# Antibody side chains against 2-iminobutanoate/2-iminopropanoate deaminase

The surface this antibody covers is made of exposed helix faces, neighboring loops and a few strand residues, mixing hydrophobic patches with charged and polar groups. It belongs to an animal 2-iminobutanoate/2-iminopropanoate deaminase, and the binder is an Fv, a pair of heavy-chain and light-chain variable domains.

Target sequence: MSNTVVRRIIQSSFAPAAIGPYSQAVLVDKTLYISGQLGLDTQTGSLVPGGVEAEAKKALDNMGHILEAAGISYKNVVKTTVLLADIGDFGKVNEIYRQYFTENFPARAAYQVAALPRAGRVEIEAVAVVGTIEEQ

Starting design: VH: QVQLVQSGAEVKKPGASVKVSCKASGYLASFGTINWVRQAPGQGLEWMGWIFRKNGSTNYAQKVQGRVTMTADTSTSTAYMDLRSLRSDDTAVYYCARYGSEILPTGMYVWGQGTTVTVSS VL: DIVMTQTPLSLSVTPGQPASISCKSSQSLVQSGGVIYLYWYLQKPGQPPQLLIYKVSNRFSGVPDRFSGSGSGTDFTLKISRVEAEDVGIYYCMQDDKGPETFGQGTKVEIK

Predicted complex (target, then binder):
């Protein structure tokens, strides 16, 4: 019997490419670790206009492309971390967030950071589970 | 089982528009990316674009940029391709196809049955 | 855009004989991590395309083992070890990279 743990790099060409020493996502066994997503336009590599709400939508759409590449959806996400440039934006981000996570919500941390890459207003990272989730 | 069922054949005159529907069923029927591919009589496959159904984000082939709009209705699990200002060389069979994943077979692993669009005067 | 060039464009094959189709890309298809997003589709007469081979060499579910894919860089090959009547149709290679998806021109396989 092998005691080997398989690690897979998961990536989508529809989400912003990894431009540094990281992967868009890494799958180990059934656990998918998704890198923090900024509101970047995949073609231009620039933040989308429209402020924190537009950035939150784009970040979650970028996450969705990565989830699709793993053969799962937002329903498979079990943990999120919401990083904010300004904690005062949490209400606006939460209104966008609830359009993507509608039931059986992921565990969540949300907090303000000193700065985000690209001077972004929001960054969202996630952990998901590949496979059918039975609710008890 | 994942399936894609398309709307029926269309006959149009030059300058008109056509809207083809693609209804998905099965696993993740209302989520993910739908591609559109066409095939003119006796010709090869030509990619037209895709739509990501959650937010309606699209990417169109350069040849049809400005004439095509792809939309989706997640409540009915239906994607649409609207091609305007039709020309005789738009006569083709139009396919929708669902893209796979890194975990499942990738590429366009499920195709609709095709919709014949004929543009003639 | 990445141009995919297939050769030959047409094959006429005696049943039971092998067939080979070449697909060449205008740019290398090797991605970070060594993954090659190169696919083969078969379109049988009167049918939509169907996936045969994904990521160069992996057979899709239900595809007979007489089909095999190989290649790297810019040069890719689909082989059919013994052509059968049901294999008639048009074969397409396709690449899926950050740019637009592109297909080869197709190779028509017929039975003599």
């Amino acid at each position: 019997m092998s005691n080997t743990v398989v690690r897979r790099i998961i990536q989508s060409s529809f989400a912003p490419a990894a431009i540094g020493p990281y992967s868009q996502a890494v799958l180990v066994d059934k656990t998918l670790y998704i890198s923090g997503q900024l509101g970047l336009d995949t073609q231009t590599g620039s933040l989308v206009p429209g402020g924190v709400e537009a950035e939150a939508k784009k970040a979650l759409d970028n996450m969705g492309h990565i989830l699709e590449a793993a053969g799962i959806s937002y329903k498979n996400v079990v943990k999120t971390t919401v990083l904010l440039a300004d904690i005062g934006d949490f209400g606006k981000v939460n209104e966008i967030y609830r359009q993507y996570f509608t039931e059986n919500f992921p565990a969540r941390a949300a907090y303000q950071v000193a700065a985000l890459p690209r001077a972004g207003r929001v960054e969202i990272e996630a952990v998901a589970v590949v496979g059918t989730i039975e609710e008890q | 089982q994942v399936q894609l069922v398309q709307s029926g054949a269309e006959v149009k005159k030059p300058g008109a528009s056509v809207k083809v529907s693609c209804k998905a069923s099965g696993y993740l029927a209302s989520f993910g990316t739908i591609n559109w591919v066409r095939q003119a009589p006796g010709q090869g496959l030509e990619w037209m674009g895709w739509i990501f159904r959650k937010n309606g984000s699209t990417n169109y082939a350069q040849k049809v940029q400005g004439r095509v709009t792809m939309t989706a209705d997640t409540s009915t699990s239906t994607a649409y391709m609207d091609l305007r200002s039709l020309r005789s060389d738009d006569t083709a069979v139009y396919y929708c196809a669902r893209y796979g994943s890194e975990i499942l077979p990738t590429g366009m692993y499920v195709w609709g049955q095709g919709t014949t669009v004929t543009v003639s005067s | 855009d990445i141009v995919m060039t297939q050769t030959p464009l047409s094959l006429s094959v005696t049943p039971g004989q092998p067939a080979s189709i070449s697909c060449k890309s205008s740019q290398s298809l090797v991605q970070s991590g060594g993954v090659i997003y190169l696919y083969w589709y078969l379109q049988k007469p009167g049918q939509p395309p169907q996936l045969l081979i994904y990521k160069v060499s992996n057979r899709f579910s239900g595809v007979p083992d007489r089909f095999s894919g190989s290649g790297s860089g810019t040069d890719f090959t689909l082989k059919i070890s013994r052509v059968e009547a049901e294999d008639v149709g048009i074969y397409y290679c396709m690449q899926d990279d950050k740019g637009p998806e592109t297909f080869g021109q197709g190779t028509k396989v017929e039975i003599k």

Numbering runs sequentially along each chain rather than following an antibody scheme. Every binding verdict rests on a predicted structure, so structures and outcomes alike are computed, not measured. Each trial modifies the running best, initially the starting design, and swaps are carried forward only when they improve on it.

## Trial 1

Is the light-chain p.Gly33Asp variant predicted to be a stronger binder?

Prediction: No, it's a far weaker binder. This CDR-L1 glycine has no consistent target contact, and the variant cannot be placed reliably, so contacts don't explain the drop. The loop may need glycine's flexibility or tolerate the charge poorly.

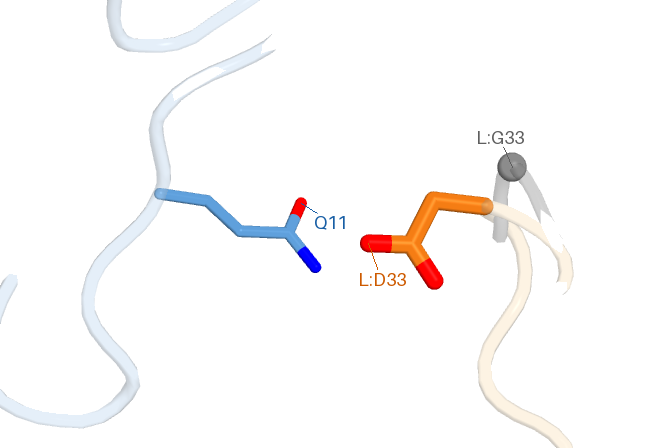
Light-chain p.Gly33Asp is overlaid on the earlier pose near target Gln11, with the old residue gray, the new one orange and the target blue. Here and below, any dashes link polar atoms that lie close in one sampled model; only those that persist from model to model count as bonds in the text.

## Trial 2

Does heavy-chain p.Phe52Met make the modelled binder stick better to the target?

Prediction: No, it makes binding much worse. The CDR-H2 phenylalanine rests against target Gly64 and His65, whereas methionine yields no dependable binding arrangement. Glycine leaves a helix's backbone exposed, and a flat ring probably covers it better than a flexible chain.

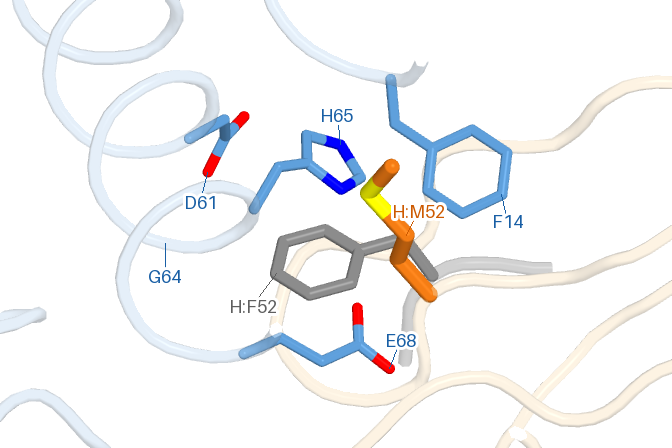
Heavy-chain p.Phe52Met is overlaid on the earlier pose beside target Phe14, Asp61, Gly64, His65 and Glu68.

## Trial 3

Is heavy-chain p.Phe31Leu tolerated without loss of predicted affinity?

Prediction: No, much affinity is lost. This CDR-H1 ring spans target Gly64, Glu68, Ser73 and Tyr74, and with leucine the antibody's placement becomes uncertain. Hydrophobicity alone seems insufficient without the ring's shape.

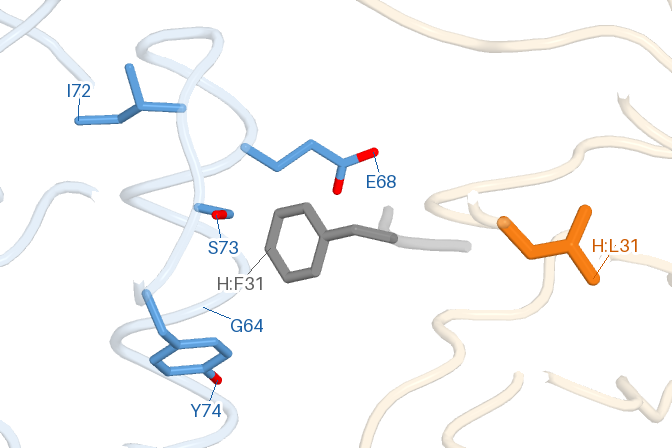
Heavy-chain p.Phe31Leu is superimposed on the earlier pose among target Gly64, Glu68, Ile72, Ser73 and Tyr74.

## Trial 4

Does heavy-chain p.Asn55Ser undermine what the running best already does well?

Prediction: No, it builds on it greatly, and the variant becomes the running best. In CDR-H2, asparagine both presses against and hydrogen-bonds to target Asp61. Serine keeps the bond but leans on target Tyr100 instead.

Elsewhere, heavy-chain Ser57 gains a hydrogen bond to target Lys57, and heavy-chain Tyr27 settles against target Gly71. The shorter polar side chain may let the loop seat more comfortably while still satisfying the carboxylate.

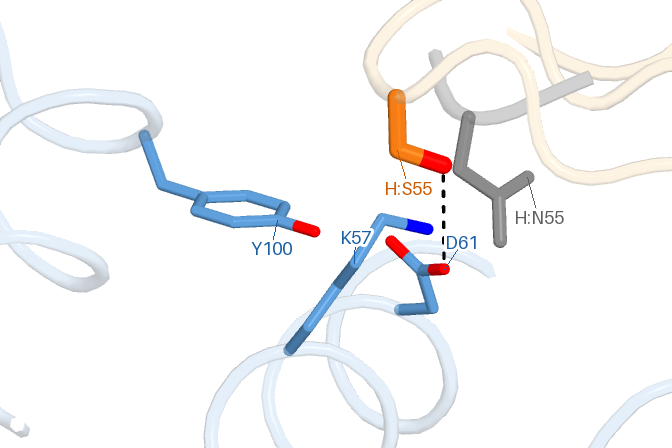
Heavy-chain p.Asn55Ser is shown with target Lys57, Asp61 and Tyr100.

## Trial 5

Is the heavy-chain p.Gly100Lys variant expected to bind more strongly?

Prediction: No, it's a weaker binder. The CDR-H3 glycine grazes target Glu68, while lysine finds no lasting partner despite its complementary charge. Heavy-chain Tyr27 and Ser101 lose their packing against target Gly71 and Ala69, respectively, suggesting that the added bulk disturbs its surroundings.

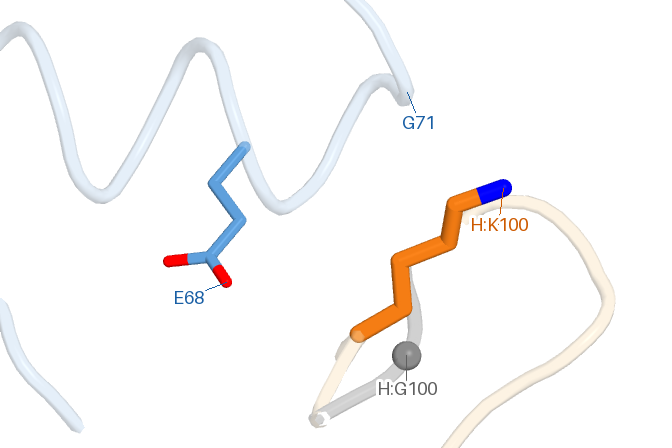
Heavy-chain p.Gly100Lys appears near target Glu68 and Gly71.

## Trial 6

Would you expect heavy-chain p.Tyr99His to make the binder stick better?

Prediction: No, binding stays roughly where it was, so tyrosine remains. Either ring at this CDR-H3 position lies against target Phe14, and the variant adds a contact between heavy-chain Thr33 and that same residue. Histidine apparently supplies enough flat surface to stand in.

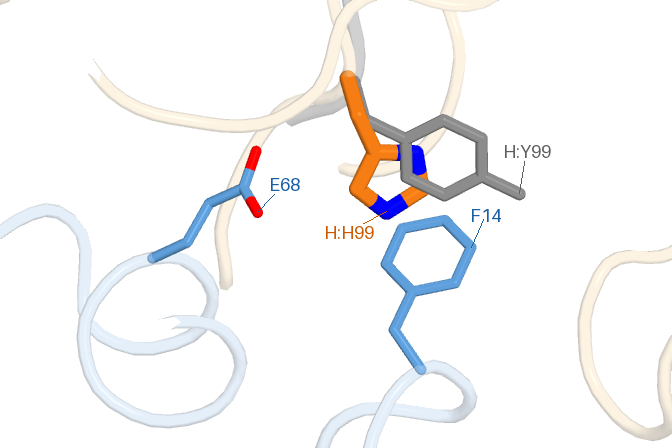
Heavy-chain p.Tyr99His is drawn with target Phe14 and Glu68.

## Trial 7

Is heavy-chain p.Phe52Tyr tolerated without loss of computed affinity?

Prediction: No, affinity is lost. Tyrosine keeps phenylalanine's contacts with target Asp61, Gly64 and His65 and adds a hydrogen bond to target Tyr74, while heavy-chain Ile103 reaches target Val130. These gains don't explain the decline, though burying a hydroxyl may cost more than its bond repays.

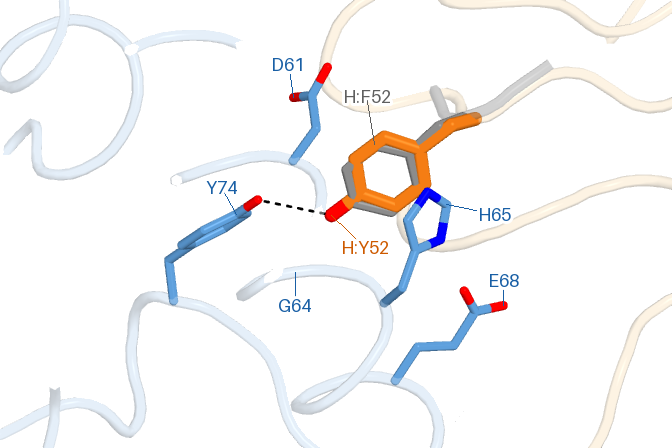
Heavy-chain p.Phe52Tyr sits among target Asp61, Gly64, His65, Glu68 and Tyr74.

## Trial 8

Do heavy-chain p.Phe31Leu and p.Ser101Ala together undermine the running best?

Prediction: Yes, they undermine it severely. Beforehand, the phenylalanine covers target Gly64, Glu68, Ser73 and Tyr74, and the CDR-H3 serine meets target Ala69 and Ala70. Afterward, no trustworthy pose emerges. Leucine alone is very damaging in trial 3, making it the likely cause, while alanine's own effect is unknown.

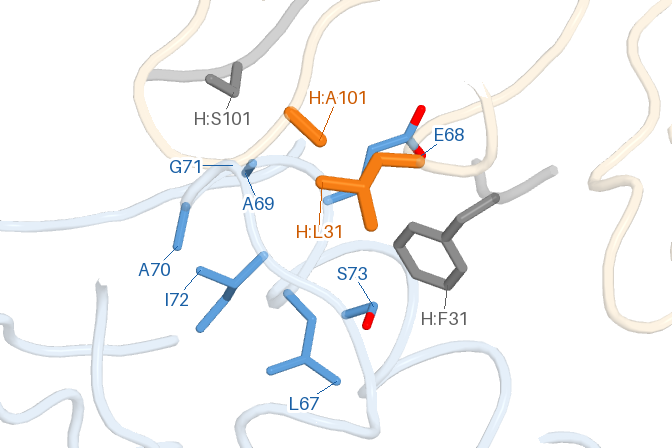
Heavy-chain p.Phe31Leu and p.Ser101Ala are overlaid on the earlier pose along target Leu67 through Ser73.

## Trial 9

Is the light-chain p.Pro100Leu variant a stronger binder in the model?

Prediction: Yes, stronger, and it becomes the running best. The CDR-L3 proline only brushes target Gln43, whereas leucine packs against it, plausibly through its longer reach.

Light-chain Lys98 now meets target Thr42 and Gln43, and light-chain Ser32 hydrogen-bonds to the backbone of target Ala18, although the backbone of light-chain Asp96 loses its bond to target Ser13. Removing proline's constraint may help the loop adjust.

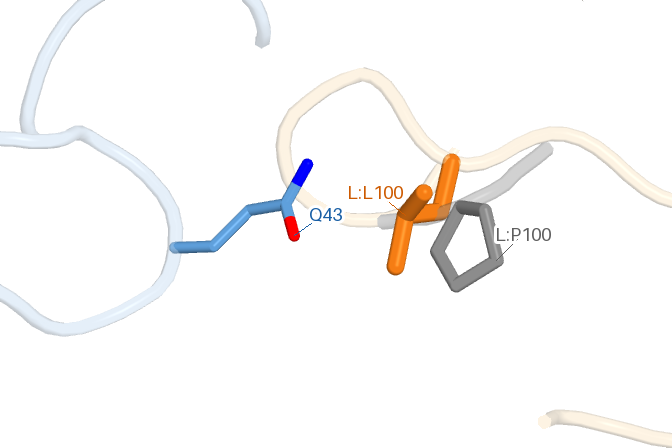
Light-chain p.Pro100Leu is shown beside target Gln43.

## Trial 10

Does light-chain p.Tyr37Phe improve the modelled grip on the target?

Prediction: No, binding stays about level, and the swap is not kept. The CDR-L1 tyrosine contacts target Ser13. Phenylalanine does too and also touches target Gln11, which gains a hydrogen bond with the backbone of light-chain Ser32. The hydroxyl appears dispensable.

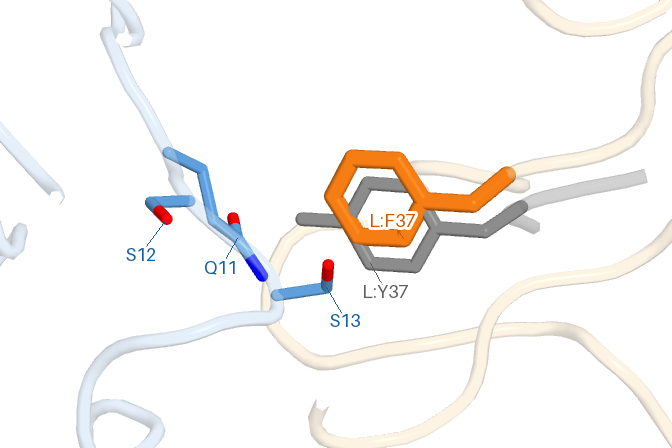
Light-chain p.Tyr37Phe appears with target Gln11, Ser12 and Ser13.

## Trial 11

Is heavy-chain p.Ser55Thr tolerated without loss of predicted affinity?

Prediction: No, affinity falls. Threonine touches target Asp61 and Tyr100 but lacks serine's hydrogen bond to the aspartate. Heavy-chain Phe52 also loses contact with target Asp61, as does heavy-chain Lys54 with target Tyr100. The extra methyl group probably crowds a close fit.

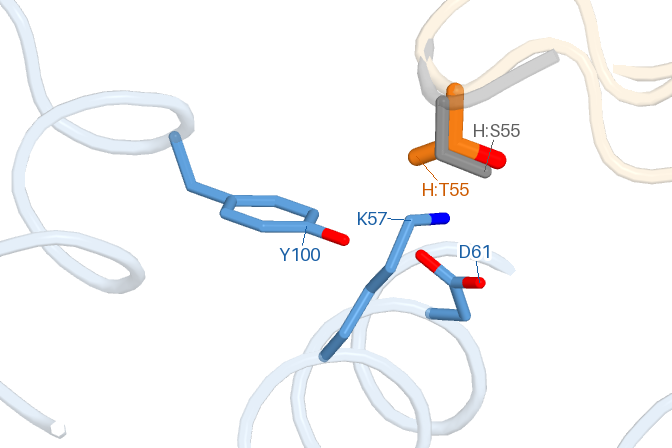
Heavy-chain p.Ser55Thr is drawn with target Lys57, Asp61 and Tyr100.

## Trial 12

Do light-chain p.Val35Ala and p.Phe60Ala undermine what the running best does well?

Prediction: No, they build on it, and both are carried forward. Light-chain position 35, in CDR-L1, skims target Gln11 before and after, while position 60, in CDR-L2, has no stable target contact either way. Heavy-chain Ser101 gains packing against target Ala70. The effect may be indirect, but local contacts don't explain it, and neither swap can be credited alone.

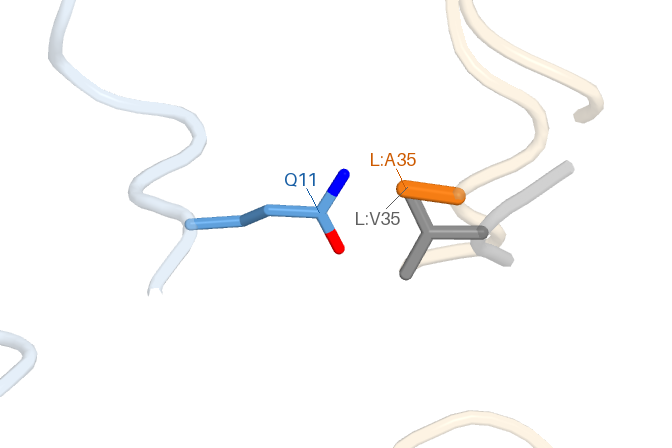
Light-chain p.Val35Ala is shown near target Gln11.

## Trial 13

Is the heavy-chain p.Phe52Gly variant predicted to bind more strongly?

Prediction: No, it's far weaker. Glycine removes the ring that covers target Asp61, Gly64 and His65, and the complex can no longer be modelled with confidence. An unfilled gap and a looser loop are both plausible causes.

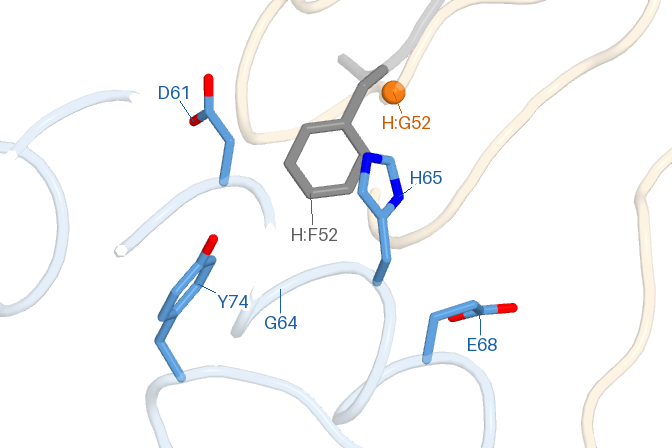
Heavy-chain p.Phe52Gly is superimposed on the earlier pose near target Asp61, Gly64, His65, Glu68 and Tyr74.

## Trial 14

Would you expect heavy-chain p.Ser101Tyr with light-chain p.Gly99Thr to make the binder stick better?

Prediction: No, the pair makes binding worse. Tyrosine trades serine's contacts with target Ala69 and Ala70 for target Gly71, and heavy-chain Glu102 stops packing against target Ala69. In CDR-L3, glycine's backbone-to-backbone hydrogen bond with target Ser13 disappears. Threonine instead meets target Phe14 and Thr42 and hydrogen-bonds to target Gln43, while heavy-chain Thr33 also reaches target Phe14.

The new contacts seem not to repay the close approach that small residues allow, though the swaps' effects cannot be separated.

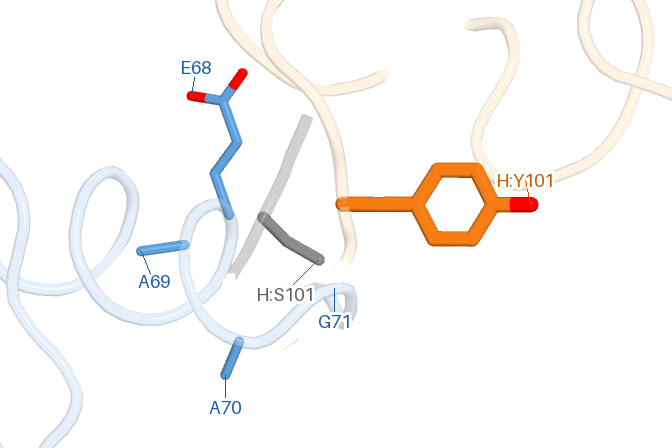
Heavy-chain p.Ser101Tyr appears beside target Glu68, Ala69, Ala70 and Gly71.

## Trial 15

Are heavy-chain p.Tyr99Ser and p.Glu102Leu tolerated without loss of computed affinity?

Prediction: No, affinity is lost. Serine gives up tyrosine's contact with target Phe14 and merely grazes target Glu68. Further along CDR-H3, glutamate lies against target Ile10 and Ala69 and bonds backbone to backbone with the latter, whereas leucine only skims target Ala69, Ala70 and Gly71. Heavy-chain Ser101 also loses both target alanines. The loop probably shifts, and either swap could be responsible.

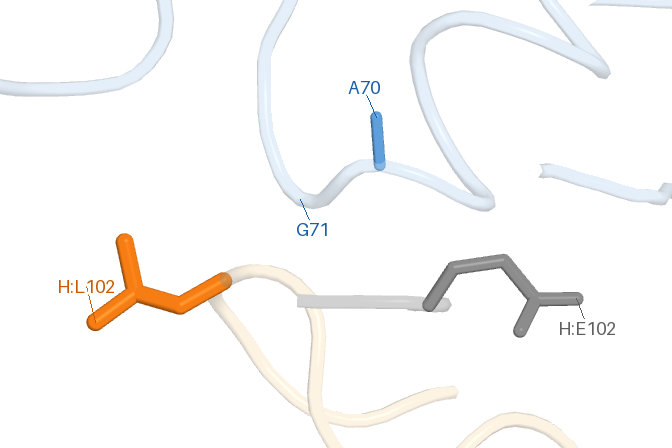
Heavy-chain p.Glu102Leu is shown near target Ala70 and Gly71, with the old binder overlaid on the new pose.

## Trial 16

Does heavy-chain p.Phe31Trp undermine what the running best already does well?

Prediction: Yes, it undermines it. Tryptophan retains phenylalanine's contacts with target Gly64, Glu68, Ser73 and Tyr74 and adds target Leu67 and Ile72. The wider coverage doesn't account for the decline, but the larger ring may fit with some strain.

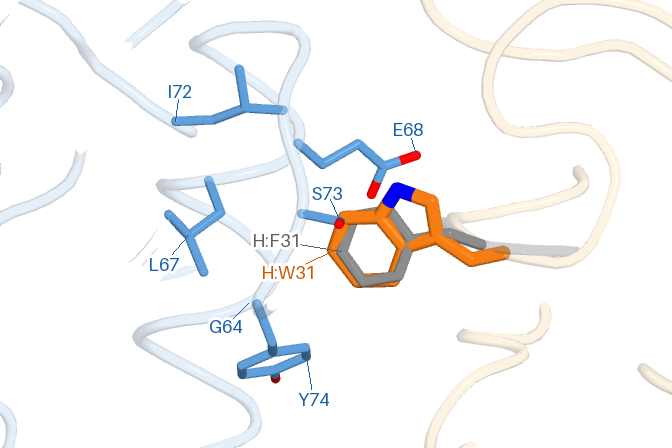
Heavy-chain p.Phe31Trp sits among target Gly64, Leu67, Glu68, Ile72, Ser73 and Tyr74.

## Which design ranks highest?

The overall best comes from trial 12 and carries heavy-chain p.Asn55Ser with light-chain p.Val35Ala, p.Phe60Ala and p.Pro100Leu. It is predicted to bind far better than the start, with a confidently modelled interface.

Final design: VH: QVQLVQSGAEVKKPGASVKVSCKASGYLASFGTINWVRQAPGQGLEWMGWIFRKSGSTNYAQKVQGRVTMTADTSTSTAYMDLRSLRSDDTAVYYCARYGSEILPTGMYVWGQGTTVTVSS VL: DIVMTQTPLSLSVTPGQPASISCKSSQSLVQSGGAIYLYWYLQKPGQPPQLLIYKVSNRASGVPDRFSGSGSGTDFTLKISRVEAEDVGIYYCMQDDKGLETFGQGTKVEIK

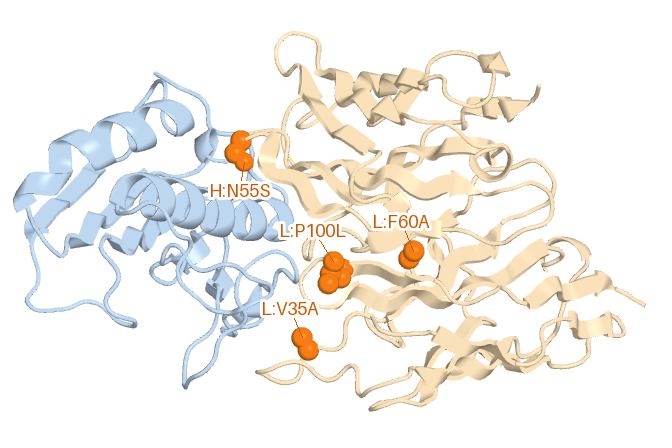
The final complex shows the target in pale blue and the binder in pale orange, with side chains that differ from the start as orange spheres.

## What does this target want from a binder?

The predictions favor phenylalanine at heavy-chain positions 31 and 52, covering the helix around target Gly64. They also favor a small hydrogen-bonding serine at heavy-chain position 55, facing target Asp61. Around these, heavy-chain Thr33 bonds to target Glu68 and heavy-chain Trp50 covers target Phe14 and His65, though neither is varied here.

In heavy-chain CDR-H3, the favored designs keep a ring at 99 against target Phe14 and a glycine at 100. Heavy-chain Ser101 and Glu102 hold the loop against target Ala69, although the evidence for them comes from paired swaps.

On the light chain, the predictions favor leucine at 100 against target Gln43, glycine over aspartate at 33, and alanines at 35 and 60 taken together. Tyrosine and phenylalanine serve about equally at 37.

The changes to avoid most, by these predictions, are removing either key phenylalanine ring and placing aspartate at light-chain position 33. Enlarging the favored residues at heavy-chain positions 31, 52, 55 and 100 also lowers predicted binding, even where it adds contacts.